The surface this binder covers is mostly helical, with a little loop at its edges, and mixes nonpolar side chains with charged ones. It belongs to a Dabb family protein from Pseudomonadota, possibly a single domain of it, and the binder is a nanobody. All structures and binding changes described here come from computation rather than laboratory measurement.

Target sequence: MVSKKALTLAFAAALFAQAAQADIQHIVVVKYQANTDAGTKADIAKRFLALKDVAKRDGQPYIVSITGGRAISKEGFDQQLEQAFIVTFKNAADRDYFVGKPYRNTMDPDHLALATIVEPLLHRDVDGKVTGLFVFDFNDGAER

Starting nanobody: EVQLVESGGGLVQAGGSLRLSCVASGITSDELNPAWYRQPPGNERDWVATIVDGKTYYADSVKGRFTVSRDNAKNTLYLQMNSLEPEDTATYYCWDYLRSIWGQGTLVTVSS

Residues are numbered sequentially along each chain, not by an antibody scheme. Each candidate carries mutations in the nanobody and is compared with the parent, the best design up to that point.

## Positions 52 and 57

Problem: In the binder's CDR2, V52 rests against target P109, L112 and A113, while Y57 hydrogen-bonds to target D110 and touches A113. Is V52→I/Y57→G positive, negative or null for predicted affinity?

Solution: Strongly negative, most likely. No reliable binding arrangement emerges. Glycine removes the ring and its hydroxyl, and isoleucine adds bulk, but their effects cannot be separated.

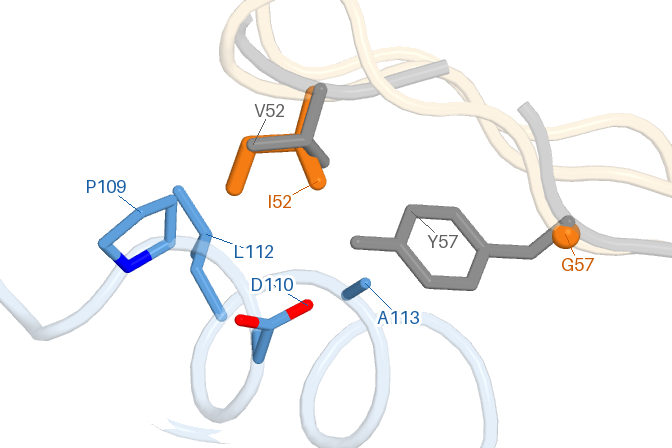
V52→I/Y57→G laid onto the parent's pose near target P109, D110, L112 and A113, with old side chains gray, new ones orange and target residues blue. Throughout, dashed lines are the polar contacts of just the one model drawn; the text counts only contacts that most of the models share.

## Aspartate at 100

Problem: CDR3 residue S100 only grazes target E119. What's the binding verdict on S100→D?

Solution: Unfavorable, with much weaker predicted binding. The nanobody docks differently, and D100 makes no lasting contact. Repulsion from the target's acidic E119 is a plausible cause.

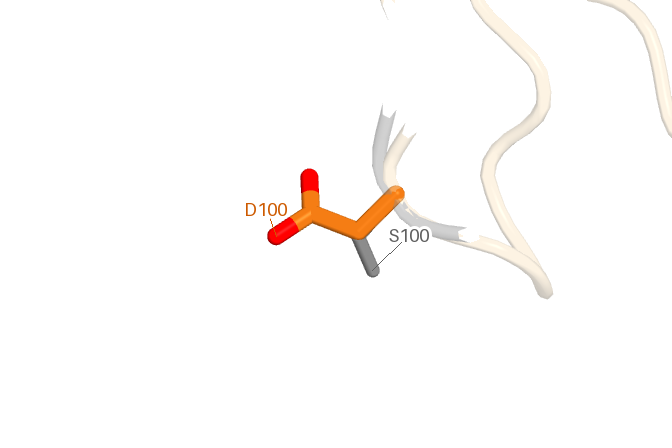
S100→D, with the old binder laid onto the new pose and no target residue close enough to draw.

## Positions 33 and 53

Problem: N33 in CDR1 brushes target L112 and T116, and D53 in CDR2 brushes target P109. Would N33→H/D53→E bind weaker than the parent, or stronger?

Solution: Stronger, by prediction, and this candidate becomes the parent. H33 settles against target L112 and E53 against P109. Both larger side chains seem to reach nonpolar surface more fully, though neither can be credited alone.

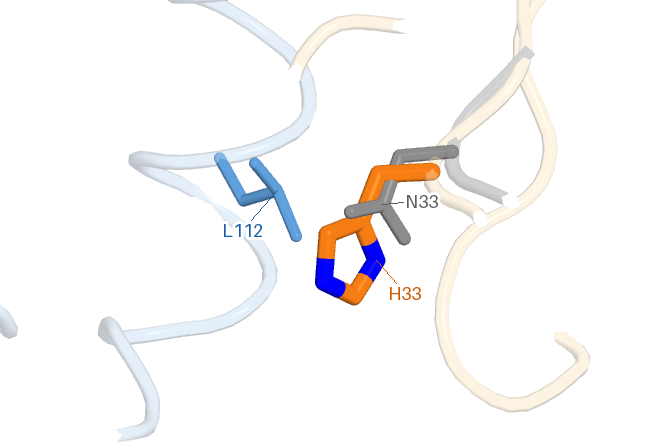
N33→H beside target L112.

## Proline at 57

Problem: Binder Y57 hydrogen-bonds to target D110 and leans on A113. What does Y57→P do to target engagement?

Solution: Weaker engagement is predicted. P57 still touches target A113 but has no hydroxyl for D110, which probably accounts for part of the loss. Binder K55 gains contact with target P109 and D110, while binder V52 loses P109.

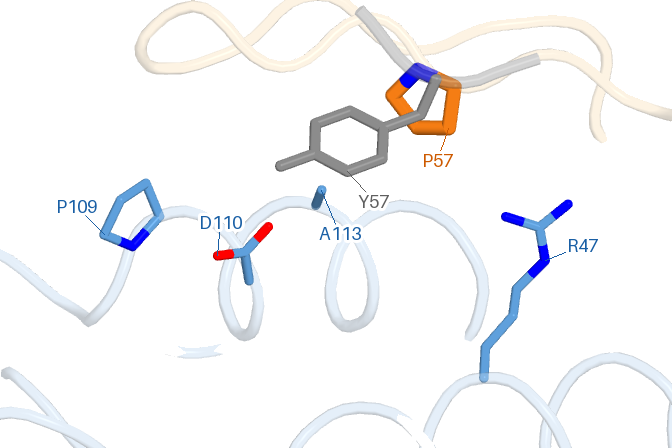
Y57→P among target R47, P109, D110 and A113.

## Positions 50 and 100

Problem: CDR2 residue T50 sits against target A113 and T116 and hydrogen-bonds to the latter; binder S100 skims target E119. How does T50→G/S100→I rate for affinity?

Solution: Strongly negative in the prediction, which finds no dependable pose. Glycine cannot supply threonine's close fit or side-chain hydrogen bond, but S100→I may contribute too.

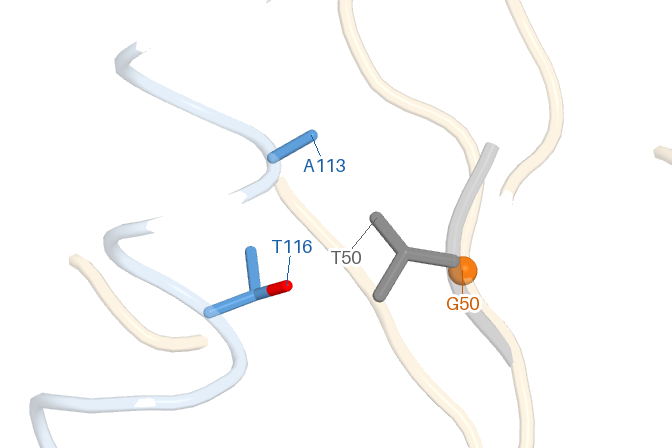
T50→G laid onto the parent's pose beside target A113 and T116.

## Threonine at 52

Problem: Binder V52 lies against target P109, L112 and A113. What's the verdict on V52→T?

Solution: Unfavorable, with weaker binding expected. T52 keeps target L112 and A113 and trades its nonpolar contact with P109 for a hydrogen bond to that residue's backbone. The two side chains are similar in shape, so this patch appears to prefer a methyl to a hydroxyl.

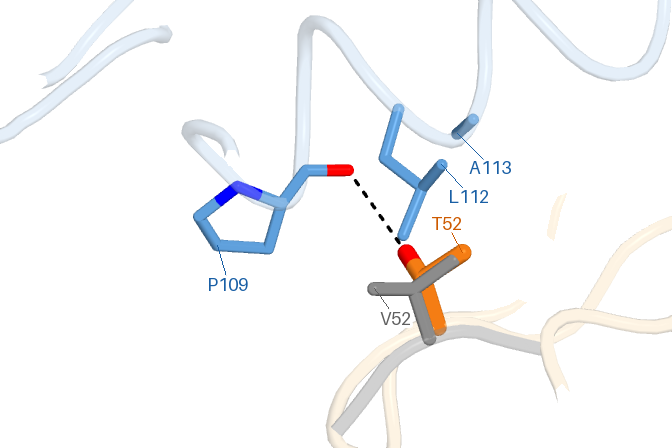
V52→T with target P109, L112 and A113.

## Positions 55 and 97

Problem: K55 in CDR2 forms a salt bridge with target D110, and Y97 in CDR3 covers target M107, L112, A115 and E119. Would K55→F/Y97→V bind weaker or stronger?

Solution: Much weaker, most likely, as the modelled complex is no longer well defined. A positive charge and a broad ring disappear together, and either loss could matter.

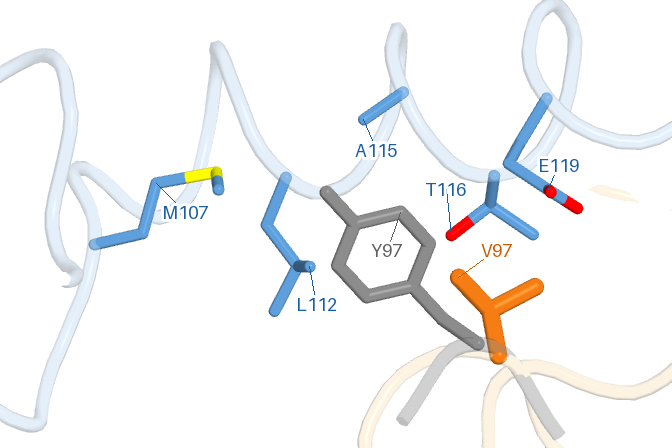
Y97→V near target M107, L112, A115, T116 and E119.

## Tryptophan at 53

Problem: Binder E53 rests on target P109. What follows for engagement from E53→W?

Solution: Far weaker engagement is predicted, with no trustworthy placement of the nanobody. Tryptophan often stacks well on proline, but here it may be too bulky to fit.

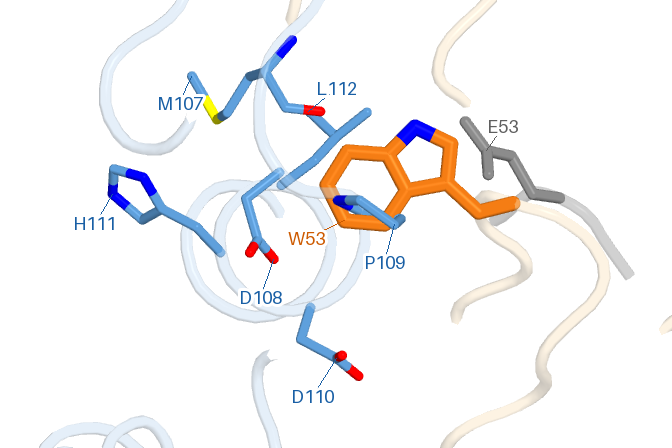
E53→W laid onto the parent's pose beside target M107, D108, P109, D110, H111 and L112.

## Arginine at 95

Problem: CDR3 residue W95 lies across target T116, E119 and P120. Is W95→R positive, negative or null for affinity?

Solution: Strongly negative, the prediction says. The nanobody adopts another pose, where R95 forms a salt bridge with target D110 and a hydrogen bond to the backbone of target V54. The flat tryptophan ring probably anchors the original arrangement in a way a flexible, charged chain cannot.

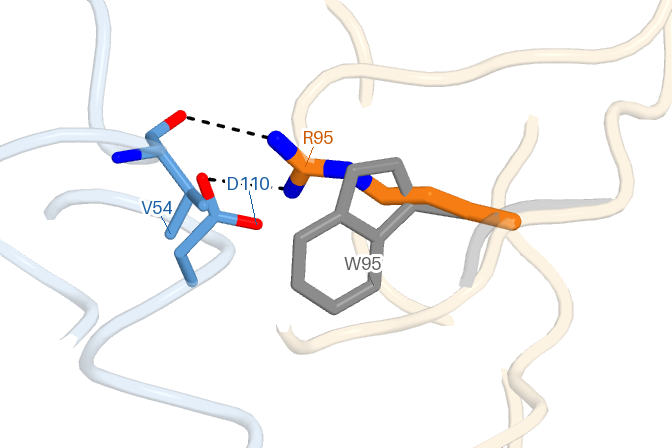
W95→R with target V54 and D110, the old binder laid onto the new pose.

## Positions 57 and 59

Problem: Binder Y57 engages target D110 and A113, whereas binder A59 makes no regular contact. What's the verdict on Y57→V/A59→Y?

Solution: Unfavorable, with much weaker predicted binding and no convincing pose. Valine cannot make tyrosine's hydrogen bond, though the added bulk at binder position 59 may share the blame.

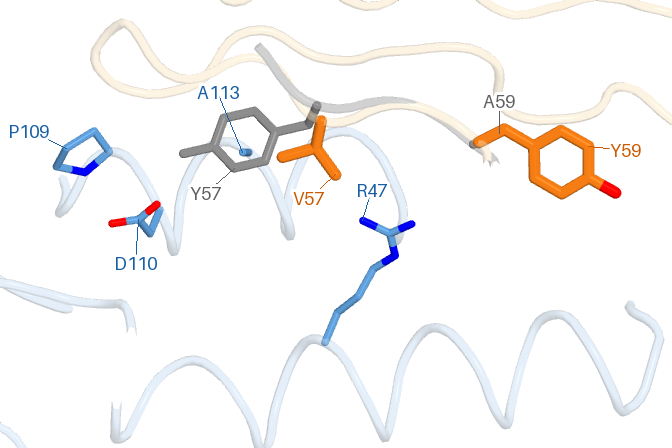
Y57→V/A59→Y laid onto the parent's pose near target R47, P109, D110 and A113.

## Phenylalanine at 32

Problem: CDR1 residue L32 has no persistent contact with the target. Would L32→F bind weaker or stronger than the parent?

Solution: Stronger, according to the prediction, so F32 joins H33 and E53 in the new parent. F32 makes no persistent contact either, leaving the gain unexplained by the interface. An effect on loop shape is possible.

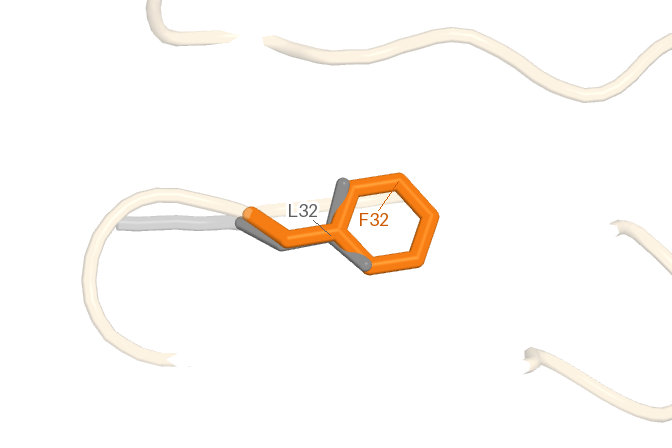
L32→F, with no target residue near enough to draw.

## Asparagine at 50

Problem: Binder T50 fits against target A113 and T116, hydrogen-bonding to T116. How does T50→N affect engagement?

Solution: Engagement is predicted to fall sharply. N50 hydrogen-bonds to the backbone of target A113 but loses threonine's other contacts, and binder Y97 now touches target T116. The site seems to need threonine's compact pairing of methyl and hydroxyl, beyond polarity alone.

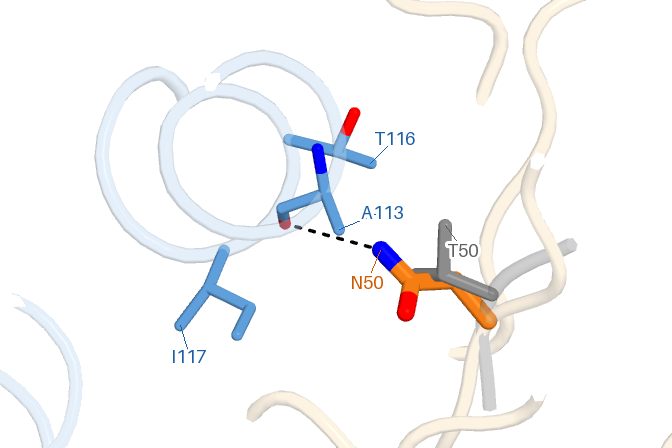
T50→N beside target A113, T116 and I117.

## Lysine at 100

Problem: Binder S100 makes only glancing contact with target E119. How does S100→K rate for affinity?

Solution: Null, most likely, and the parent stays. K100 lies against target E119 without forming a salt bridge. Unlike aspartate, lysine brings no like charge to this acidic residue, which may be why it is tolerated.

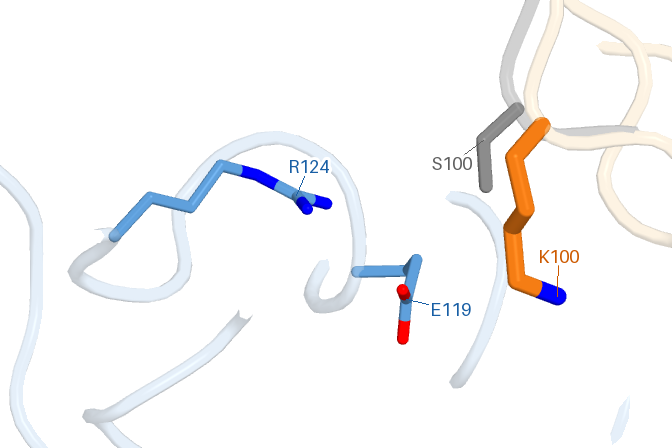
S100→K near target E119 and R124.

## Arginine at 57

Problem: Binder Y57 offers its hydroxyl to target D110 and also contacts A113. What's the verdict on Y57→R?

Solution: Unfavorable, with a large predicted drop in binding. R57 forms a salt bridge with target D110, but loses A113 and comes close to the target's positive R47. Repulsion and lost nonpolar contact probably outweigh the new pairing.

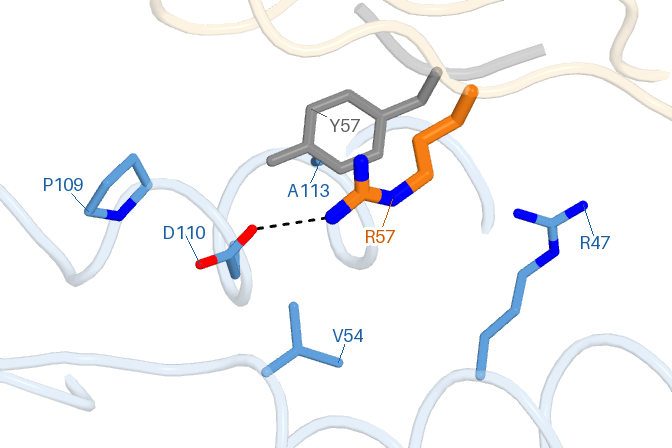
Y57→R among target R47, V54, P109, D110 and A113.

## Tryptophan at 97

Problem: Binder Y97 spans target M107, L112, A115 and E119. Would Y97→W bind weaker or stronger?

Solution: Much weaker, by prediction, with no credible docking. Being aromatic is apparently not enough, and the larger double ring may not fit where tyrosine does.

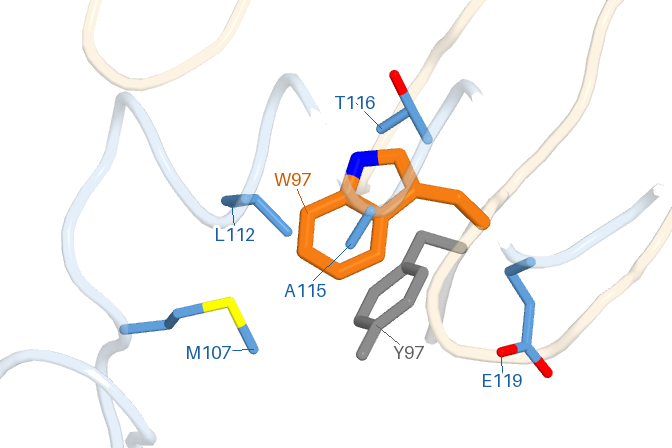
Y97→W laid onto the parent's pose near target M107, L112, A115, T116 and E119.

## Asparagine at 57

Problem: Binder Y57 links target D110 and A113. What consequence does Y57→N have for engagement?

Solution: Far weaker engagement is expected. N57 gives up both partners and hydrogen-bonds to target R47. Binder Y37 and D46 pick up target L121 and T40 respectively, while binder T50 loses its close fit to target T116. Of the single replacements at 57, only proline keeps A113 and it costs least, suggesting that this contact matters alongside the hydrogen bond.

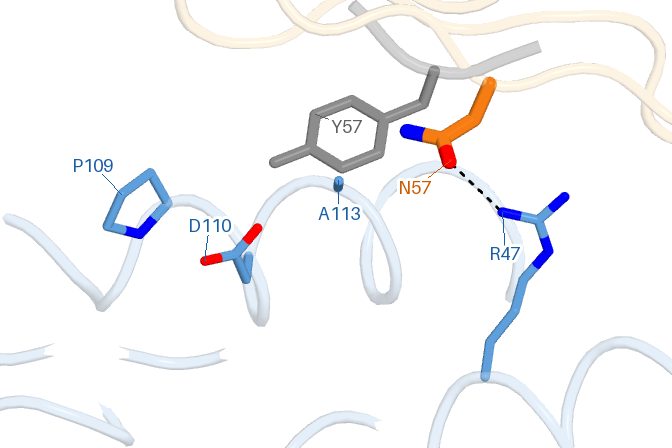
Y57→N among target R47, P109, D110 and A113.

## Tryptophan at 100

Problem: Binder S100 just reaches target E119. Is S100→W positive, negative or null for affinity?

Solution: Negative, most likely. W100 spreads over target E119, R124 and V130, but binder W95 loses its contact with E119. The new ring may gain peripheral surface at the expense of a more useful interaction.

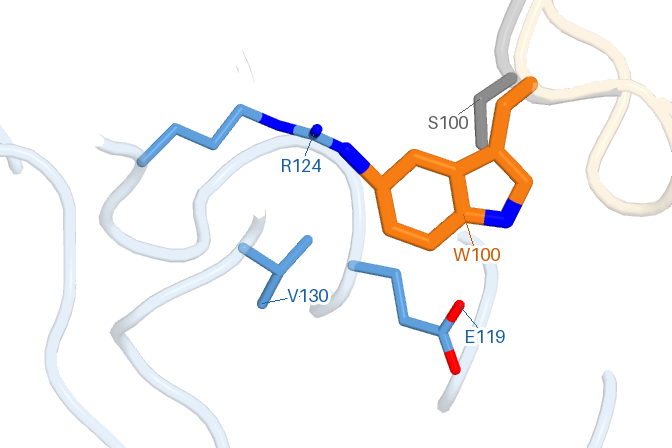
S100→W with target E119, R124 and V130.

## Asparagine at 98

Problem: CDR3 residue L98 does not consistently touch the target. What's the verdict on L98→N?

Solution: Favorable, with stronger predicted binding, and the mutation is kept. N98 also lacks a consistent target partner, so contacts do not explain the result. A polar residue may simply suit this part of the loop.

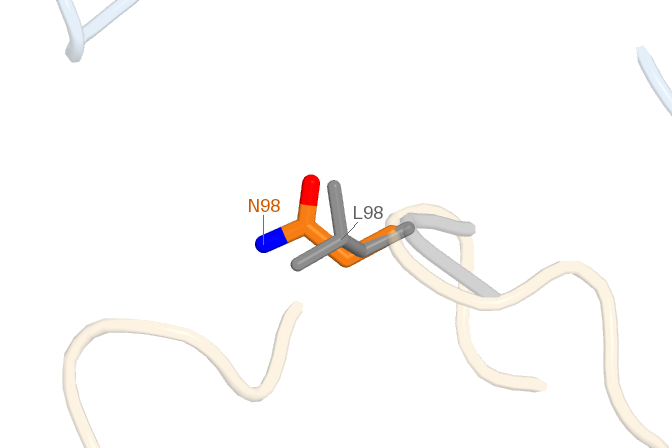
L98→N, with no target residue within drawing range.

## The resulting design

The best design overall carries L32→F/N33→H/D53→E/L98→N. It is predicted to bind far better than the starting nanobody, with a confidently modelled interface.

Final nanobody: EVQLVESGGGLVQAGGSLRLSCVASGITSDEFHPAWYRQPPGNERDWVATIVEGKTYYADSVKGRFTVSRDNAKNTLYLQMNSLEPEDTATYYCWDYNRSIWGQGTLVTVSS

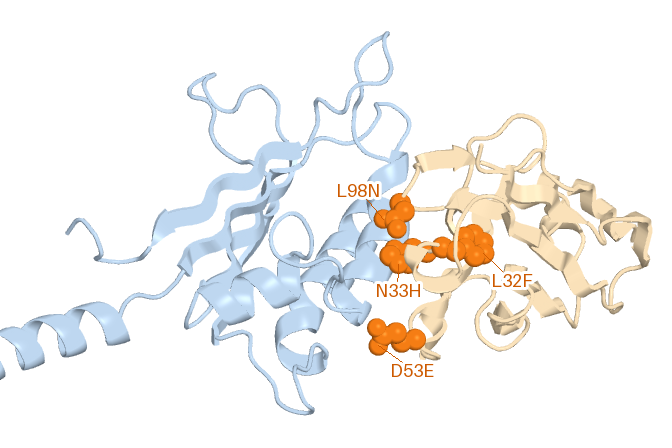
The whole final complex, with the target pale blue, the binder pale orange and the side chains that differ from the start as orange spheres.

## What this target wants

The predictions favor a close fit along the target's helical stretch from P109 to P120. In CDR2, that means a compact nonpolar V52 against target P109, L112 and A113, threonine at 50 for target T116, and tyrosine at 57 to reach both target D110 and A113. Binder K55 adds a salt bridge to D110, though it is never tested alone. In CDR3, the predictions favor tryptophan at 95 and tyrosine at 97.

The framework contributes contacts whose importance is untested. Binder Y37 hydrogen-bonds to the backbone of target T116 and I117, binder W47 meets target R47 and I117, and binder W102 meets target P120.

The predicted gains come from the margins: H33 and E53 as a pair, and F32 and N98 without direct contact. The predictions disfavor tryptophan at binder positions 53, 97 and 100, aspartate near target E119, and arginine near target R47. They also argue against giving up a well-fitted side chain for a new hydrogen bond or salt bridge, a trade that lowers predicted binding at binder positions 50, 52, 57 and 95.